# A nanobody against the chaperone modulatory protein CbpM

Our starting design is a nanobody that sits with its CDR1 and CDR2 loops against a helix and a neighbouring loop of CbpM, from Gammaproteobacteria. The structures and binding effects we discuss all come from computation, with nothing measured.

The target: MTEHYFKLSLTDICVAVRLPEAVFVELVQHDIVRPLGAEPAQWVFDTSMLAIAQRAARLHRDLELDWAAVAIVEKLIEQREQLQSENQLLRQQLDRFLDESRNF

The starting nanobody, numbered sequentially rather than by an antibody scheme: QVQLQESGGGLVQAGGSLRLSCAASGNISGIVIIGWYRQAPGKEREFVAAISVSGTTDYADSVKGRFTISRDNAKNTVYLQMNSLKPEDTAVYYCASIFDKYWGQGTQVTVSS

The two are predicted to dock like this:
Amino acid sequence: MTEHYFKLSLTDICVAVRLPEAVFVELVQHDIVRPLGAEPAQWVFDTSMLAIAQRAARLHRDLELDWAAVAIVEKLIEQREQLQSENQLLRQQLDRFLDESRNF
Amino acid sequence: QVQLQESGGGLVQAGGSLRLSCAASGNISGIVIIGWYRQAPGKEREFVAAISVSGTTDYADSVKGRFTISRDNAKNTVYLQMNSLKPEDTAVYYCASIFDKYWGQGTQVTVSS
């Protein structure tokens, strides 16, 4: 949808998700997002990490999950999306095979 | 709810300059990236420039070196300084909040040869 890639600082992403920087550091410590950079002042985030952080913030707020639980949910979402993509690819390959068999 | 209002468009001769303004109002907490898009008649809307609340900028290749985006956080206003304007820069320029997909109504920029 968005074709534009934009690099975000810790300040930028915290404004977007409405969290204090100290709280956002916990998201990184729990591996919910993994920015480049060794220290918080050097961290660089991309737009995909922003989307993950926004969902994580909603889970924390709306379901009252601690960050450890949010990290588990985020991992399960990622795994489900990966399996769904693999399923769609396998269905496309099967459909091509079945179409070729019917043509013989 | 966010309102974006553009101003500063007009008619200018090639080689001239204009400064566009985008004032943001309403519930603007959480708006982190504001940018400019443009649309010429019969063409698709294209990215021009963007700036984050921390001051990080990006530009389309076609405007690098000629356009400068800046931000005044106290006024919640983003500026696009357009220098060395060319007839191909003629378009309606739209201000947008990029992640939240709020759009202004647009301001016409016309560059005559």

The binder's Ser52 and Ser54 hydrogen-bond to Asp12 on the target helix. Its Ile33 rests against target Phe6 and Leu8, while Phe99 in CDR3 reaches target Leu50. This design is our first running best.

## Ser29→Ile/Phe99→Leu

This variant is expected to be a stronger binder. In CDR1, position 29 trades a backbone hydrogen bond to target Arg18 for nonpolar contact with Ala16, while Leu99 still meets target Leu50. The pose shifts, bringing binder Ile28 against target Val15 and Arg18 but loosening CDR2's contact with Phe6. The added hydrophobic contact may explain the gain, and we carry both mutations forward.

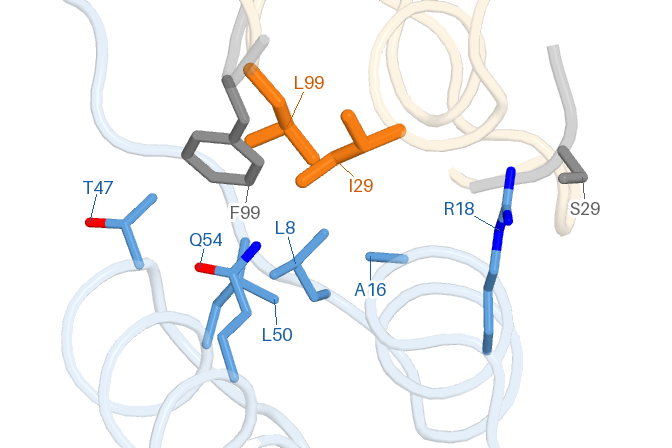
Ser29→Ile/Phe99→Leu near target Ala16, Arg18 and Leu50, with old side chains gray, new ones orange and target residues blue. Dashes in these pictures mark polar contacts in a single prediction; the discussion ignores those that don't recur across predictions.

## Ile33→Asp

Here we expect a far weaker binder. Ile33 in CDR1 lies against the target's Phe6 and Leu8, and with aspartate the nanobody has no reliable predicted placement. Burying a charge against these greasy side chains is probably costly.

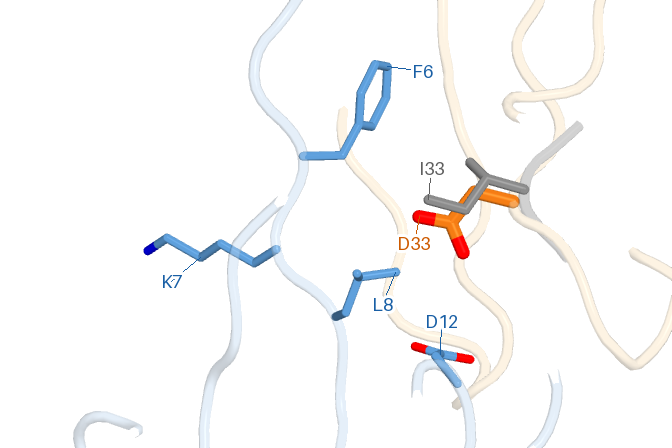
Ile33→Asp laid onto the earlier pose, near target Phe6 and Leu8.

## Ile33→Glu

Glutamate also gives what is expected to be a far weaker binder, again without a dependable pose. Its extra methylene does not make up for isoleucine's contact with target Phe6 and Leu8, suggesting that the trouble is charge more than reach. Ile33 stays.

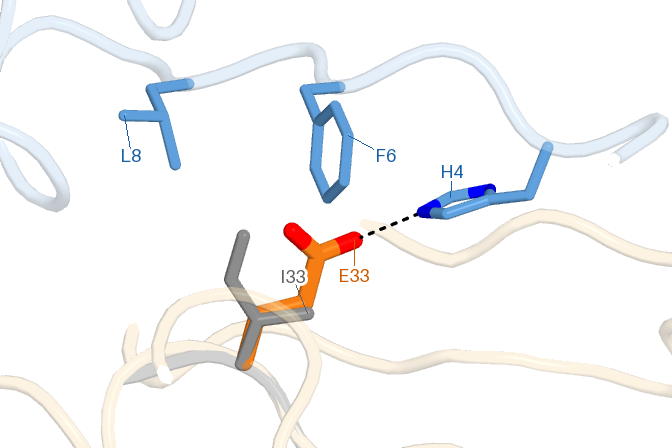
Ile33→Glu beside target His4, Phe6 and Leu8.

## Ile29→Gly/Val32→Ile/Asp58→Tyr

A weaker binder is expected from this trio. Ile32 adds contact with target Leu8, and Tyr58 exchanges a hydrogen bond to target His4 for one to the Lys7 backbone, also touching Phe6. But Gly29 gives up target Ala16, and as the pose moves, binder Ile28 leaves Val15 and Arg18. Those CDR1 losses may outweigh the gains, and we keep none of the three.

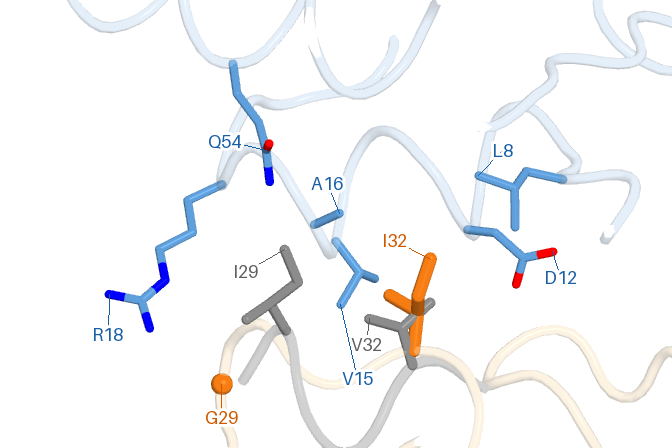
Ile29→Gly and Val32→Ile near target Leu8, Val15, Ala16 and Arg18.

## Ser54→Gly/Lys101→Leu

The pair is expected to make a weaker binder than the running best. Gly54 retains a backbone hydrogen bond to target Asp12 but loses serine's side-chain bonds to Ser9 and Asp12 and its contact with Thr11. Leu101 replaces a salt bridge to target Glu3 with a contact to Met1. Either polar loss could be responsible, and both mutations are dropped.

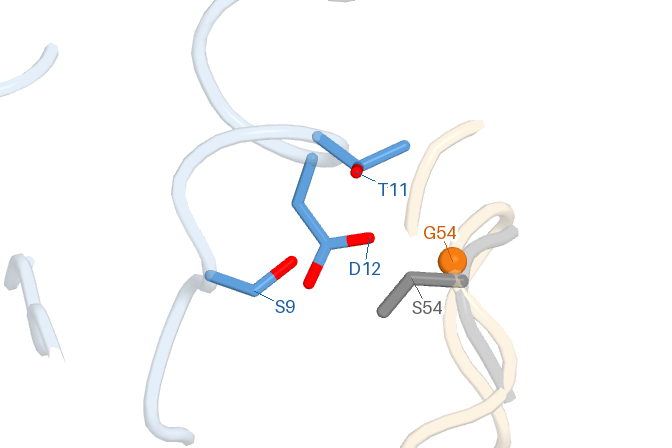
Ser54→Gly beside target Ser9, Thr11 and Asp12.

## Ile29→Thr/Ser52→Asn/Ser54→His

We expect this one to be a much weaker binder. No convincing complex emerges, so we can only reason from what is replaced: the isoleucine on target Ala16 and both serines bonded to Asp12. Asparagine and histidine can form hydrogen bonds, but perhaps not at serine's short range.

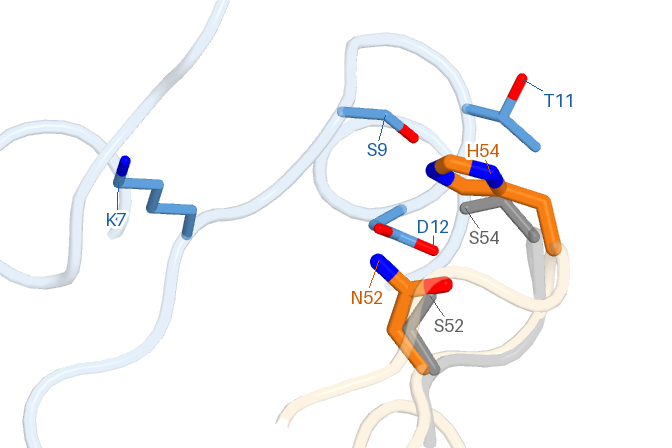
Ser52→Asn and Ser54→His laid onto the earlier pose, near target Ser9 and Asp12.

## Val32→Ala/Val53→Ala

Trimming both valines yields an expected far weaker binder, with an uncertain pose. In the running best, both lie against target Asp12 and Val15, and Val32 also covers Ala16. Alanines probably leave too little surface against this helix.

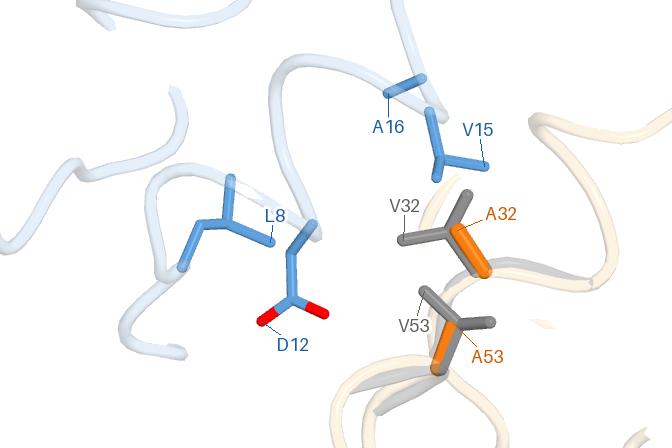
Val32→Ala/Val53→Ala laid onto the earlier pose, near target Asp12, Val15 and Ala16.

## Ile33→Pro/Asp58→Glu

This combination is expected to be a far weaker binder, and its position on the target is unresolved. Proline removes the isoleucine facing target Phe6 and Leu8 and may distort the backbone. Glutamate lengthens the side chain that bonds to target His4. We cannot separate the two effects.

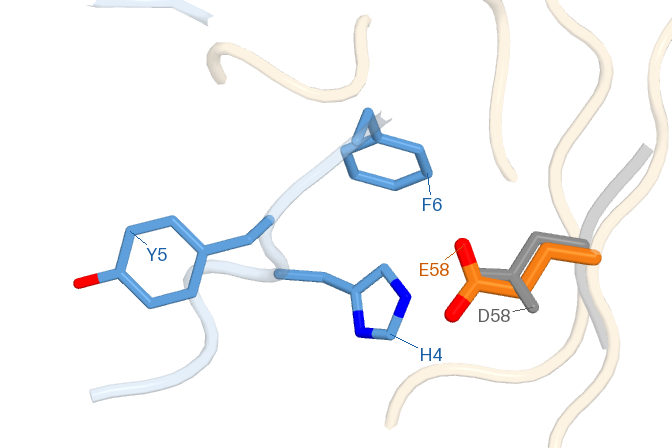
Asp58→Glu laid onto the earlier pose, near target His4 and Phe6.

## Ile29→Leu/Ser52→Glu/Asp58→Tyr

The prediction is a much weaker binder, with no trustworthy pose. The residues replaced contact target Ala16, Asp12 and His4, respectively. Glu52 is a plausible culprit, since it would put a negative charge beside Asp12, though it is not tested alone.

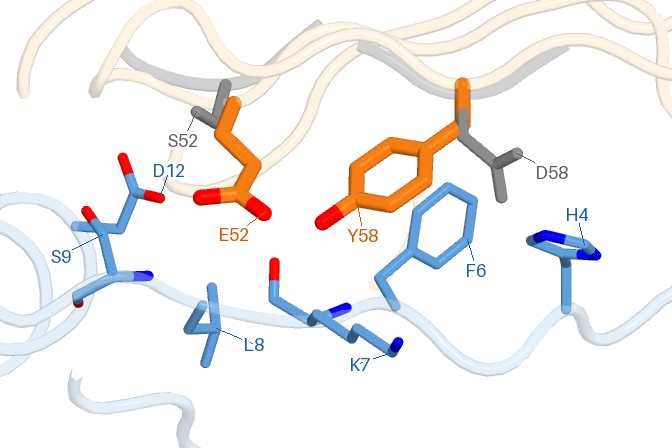
Ser52→Glu and Asp58→Tyr laid onto the earlier pose, near target His4, Phe6 and Asp12.

## Ser54→Tyr

This single mutation is expected to produce a far weaker binder. Ser54 fits among target Ser9, Thr11 and Asp12, whereas the tyrosine variant finds no convincing fit. A hydroxyl remains, but at the end of a ring it probably overshoots serine's partners.

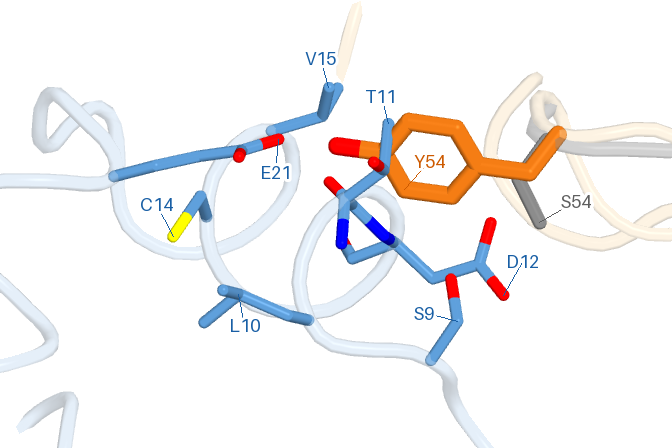
Ser54→Tyr laid onto the earlier pose, near target Ser9, Thr11 and Asp12.

## Val32→Tyr/Ser54→Arg

Again we expect a far weaker binder, and the placement is unreliable. Arginine might seem a natural partner for target Asp12, but it is much longer than the serine bonded there. Tyrosine may also crowd the target helix, where valine meets Val15 and Ala16.

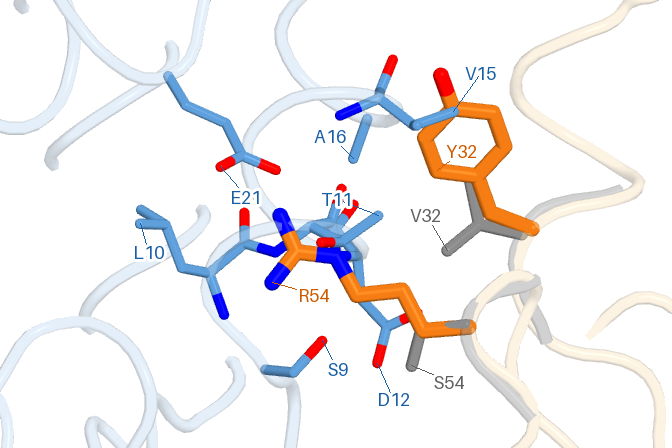
Val32→Tyr/Ser54→Arg laid onto the earlier pose, near target Asp12, Val15 and Ala16.

## Ser52→Tyr/Ser54→Tyr/Asp58→Glu

A much weaker binder is the expectation for these CDR2 mutations, which leave the pose in doubt. They replace both serines at target Asp12 and the aspartate at His4. Since Ser54→Tyr alone is so damaging, we learn little about the other two.

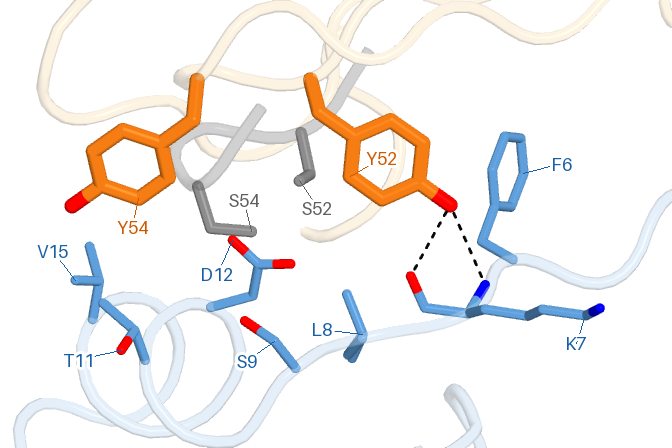
Ser52→Tyr and Ser54→Tyr near target Ser9, Thr11 and Asp12.

## Val32→Tyr/Ser52→Tyr

With these two rings, the nanobody is expected to be a far weaker binder and has no credible docked position. Both replace small residues touching target Asp12, so crowding is a likely cause. The running best remains Ser29→Ile/Phe99→Leu.

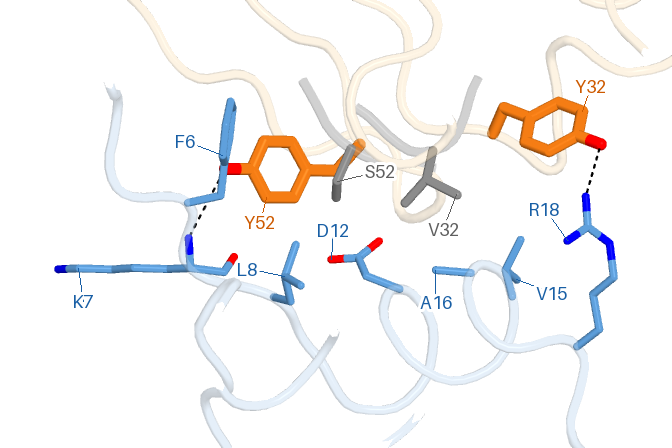
Val32→Tyr/Ser52→Tyr near target Asp12, Val15 and Ala16.

## Ile33→Leu/Val53→Trp/Thr56→Ile

This variant is expected to be a stronger binder. Thr56 only grazes target Asp12, whereas Ile56 lies along the target loop at Lys7, Leu8 and Ser9. Trp53 maintains contact with target Val15 and makes a backbone hydrogen bond to Asp12. Leu33 keeps target Phe6 but loses Leu8. Broader coverage by CDR2 may account for the gain, though no mutation is isolated. All three join the running best.

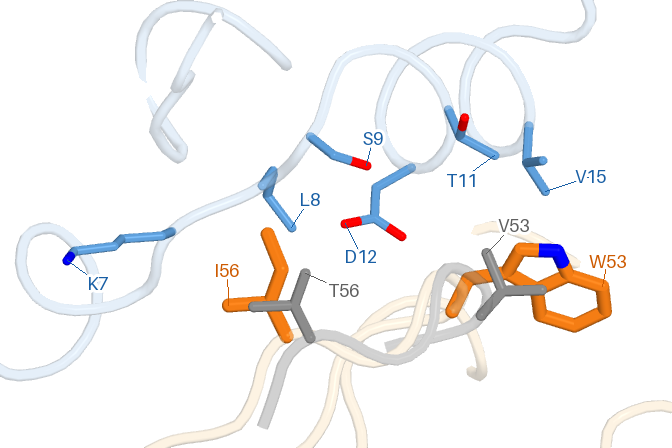
Val53→Trp and Thr56→Ile beside target Lys7, Leu8, Ser9, Asp12 and Val15.

## Leu99→Phe

Restoring the original phenylalanine gives an expected stronger binder. Leucine touches target Leu50, while the ring reaches Ala51 as well. Binder Ile28, Ile29 and Leu33 also gain contacts with target Ala16, Gln54 and Leu8, respectively. The larger side chain seems to seat the interface better, hinting that the first variant's gain came from Ile29. We keep Phe99.

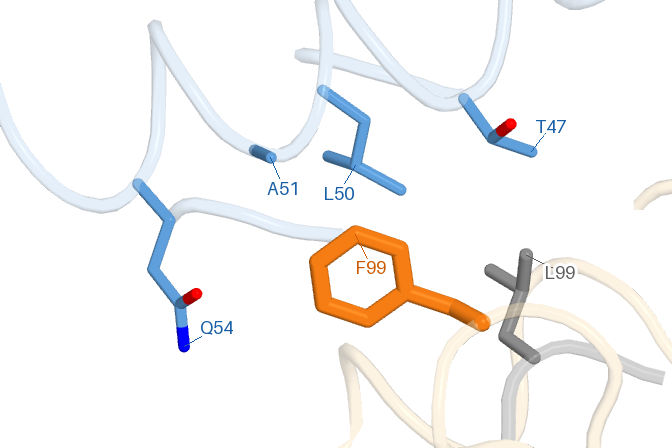
Leu99→Phe beside target Leu50, Ala51 and Gln54.

## Val32→Ala/Leu33→Phe/Ser52→Asp

This set is expected to make a far weaker binder, with no well-defined complex. Alanine shortens the side chain on target Ala16, phenylalanine may crowd target Phe6 and Leu8, and aspartate would face the like charge of target Asp12. Any could contribute, and none is kept.

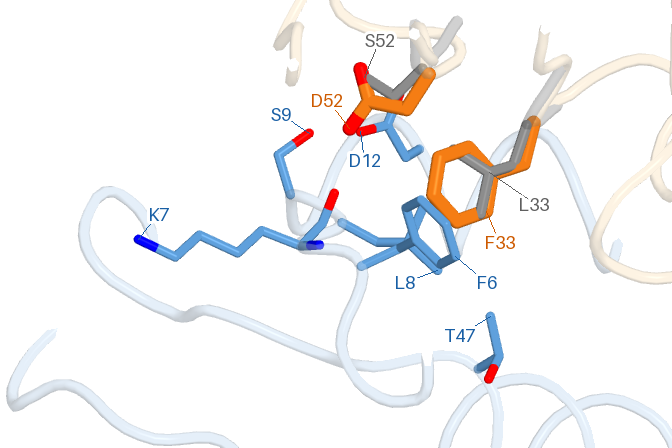
Leu33→Phe and Ser52→Asp laid onto the earlier pose, near target Phe6, Leu8 and Asp12.

## What CbpM asks of a binder

The best design overall carries Ser29→Ile/Ile33→Leu/Val53→Trp/Thr56→Ile. It is expected to be a far stronger binder than the start, and its interface is predicted with confidence.

Its sequence: QVQLQESGGGLVQAGGSLRLSCAASGNIIGIVLIGWYRQAPGKEREFVAAISWSGITDYADSVKGRFTISRDNAKNTVYLQMNSLKPEDTAVYYCASIFDKYWGQGTQVTVSS

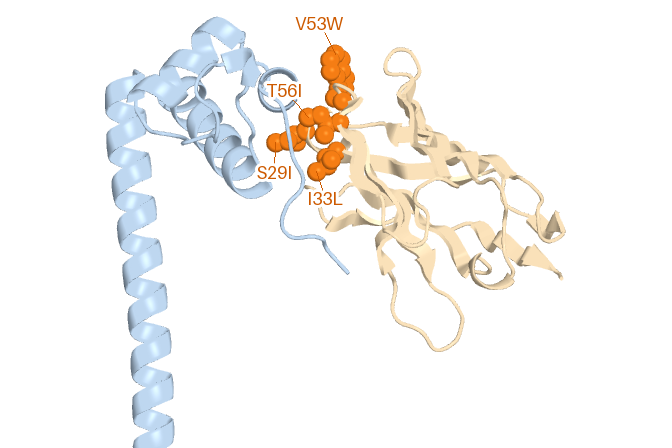
The final complex, with the target pale blue, the binder pale orange and side chains that differ from the start as orange spheres.

The predictions favor a small polar centre surrounded by hydrophobic contacts. At the centre, binder Ser52 and Ser54 hydrogen-bond to target Asp12, with Ser54 also reaching Ser9. Around them, binder Ile28, Ile29, Val32 and Trp53 cover the target helix near Val15 and Ala16. Target Phe6 and Leu8 suit an aliphatic residue at binder position 33, with Ile56 along the same target loop. At binder position 99, phenylalanine is preferred to leucine against target Leu50 and Ala51.

The clearest things to avoid, by these predictions, are a negative charge at binder position 33 and a bulky ring at 54. Replacing Ser52, or giving position 32 an alanine or tyrosine, also fares badly, though that evidence comes only from combined mutations.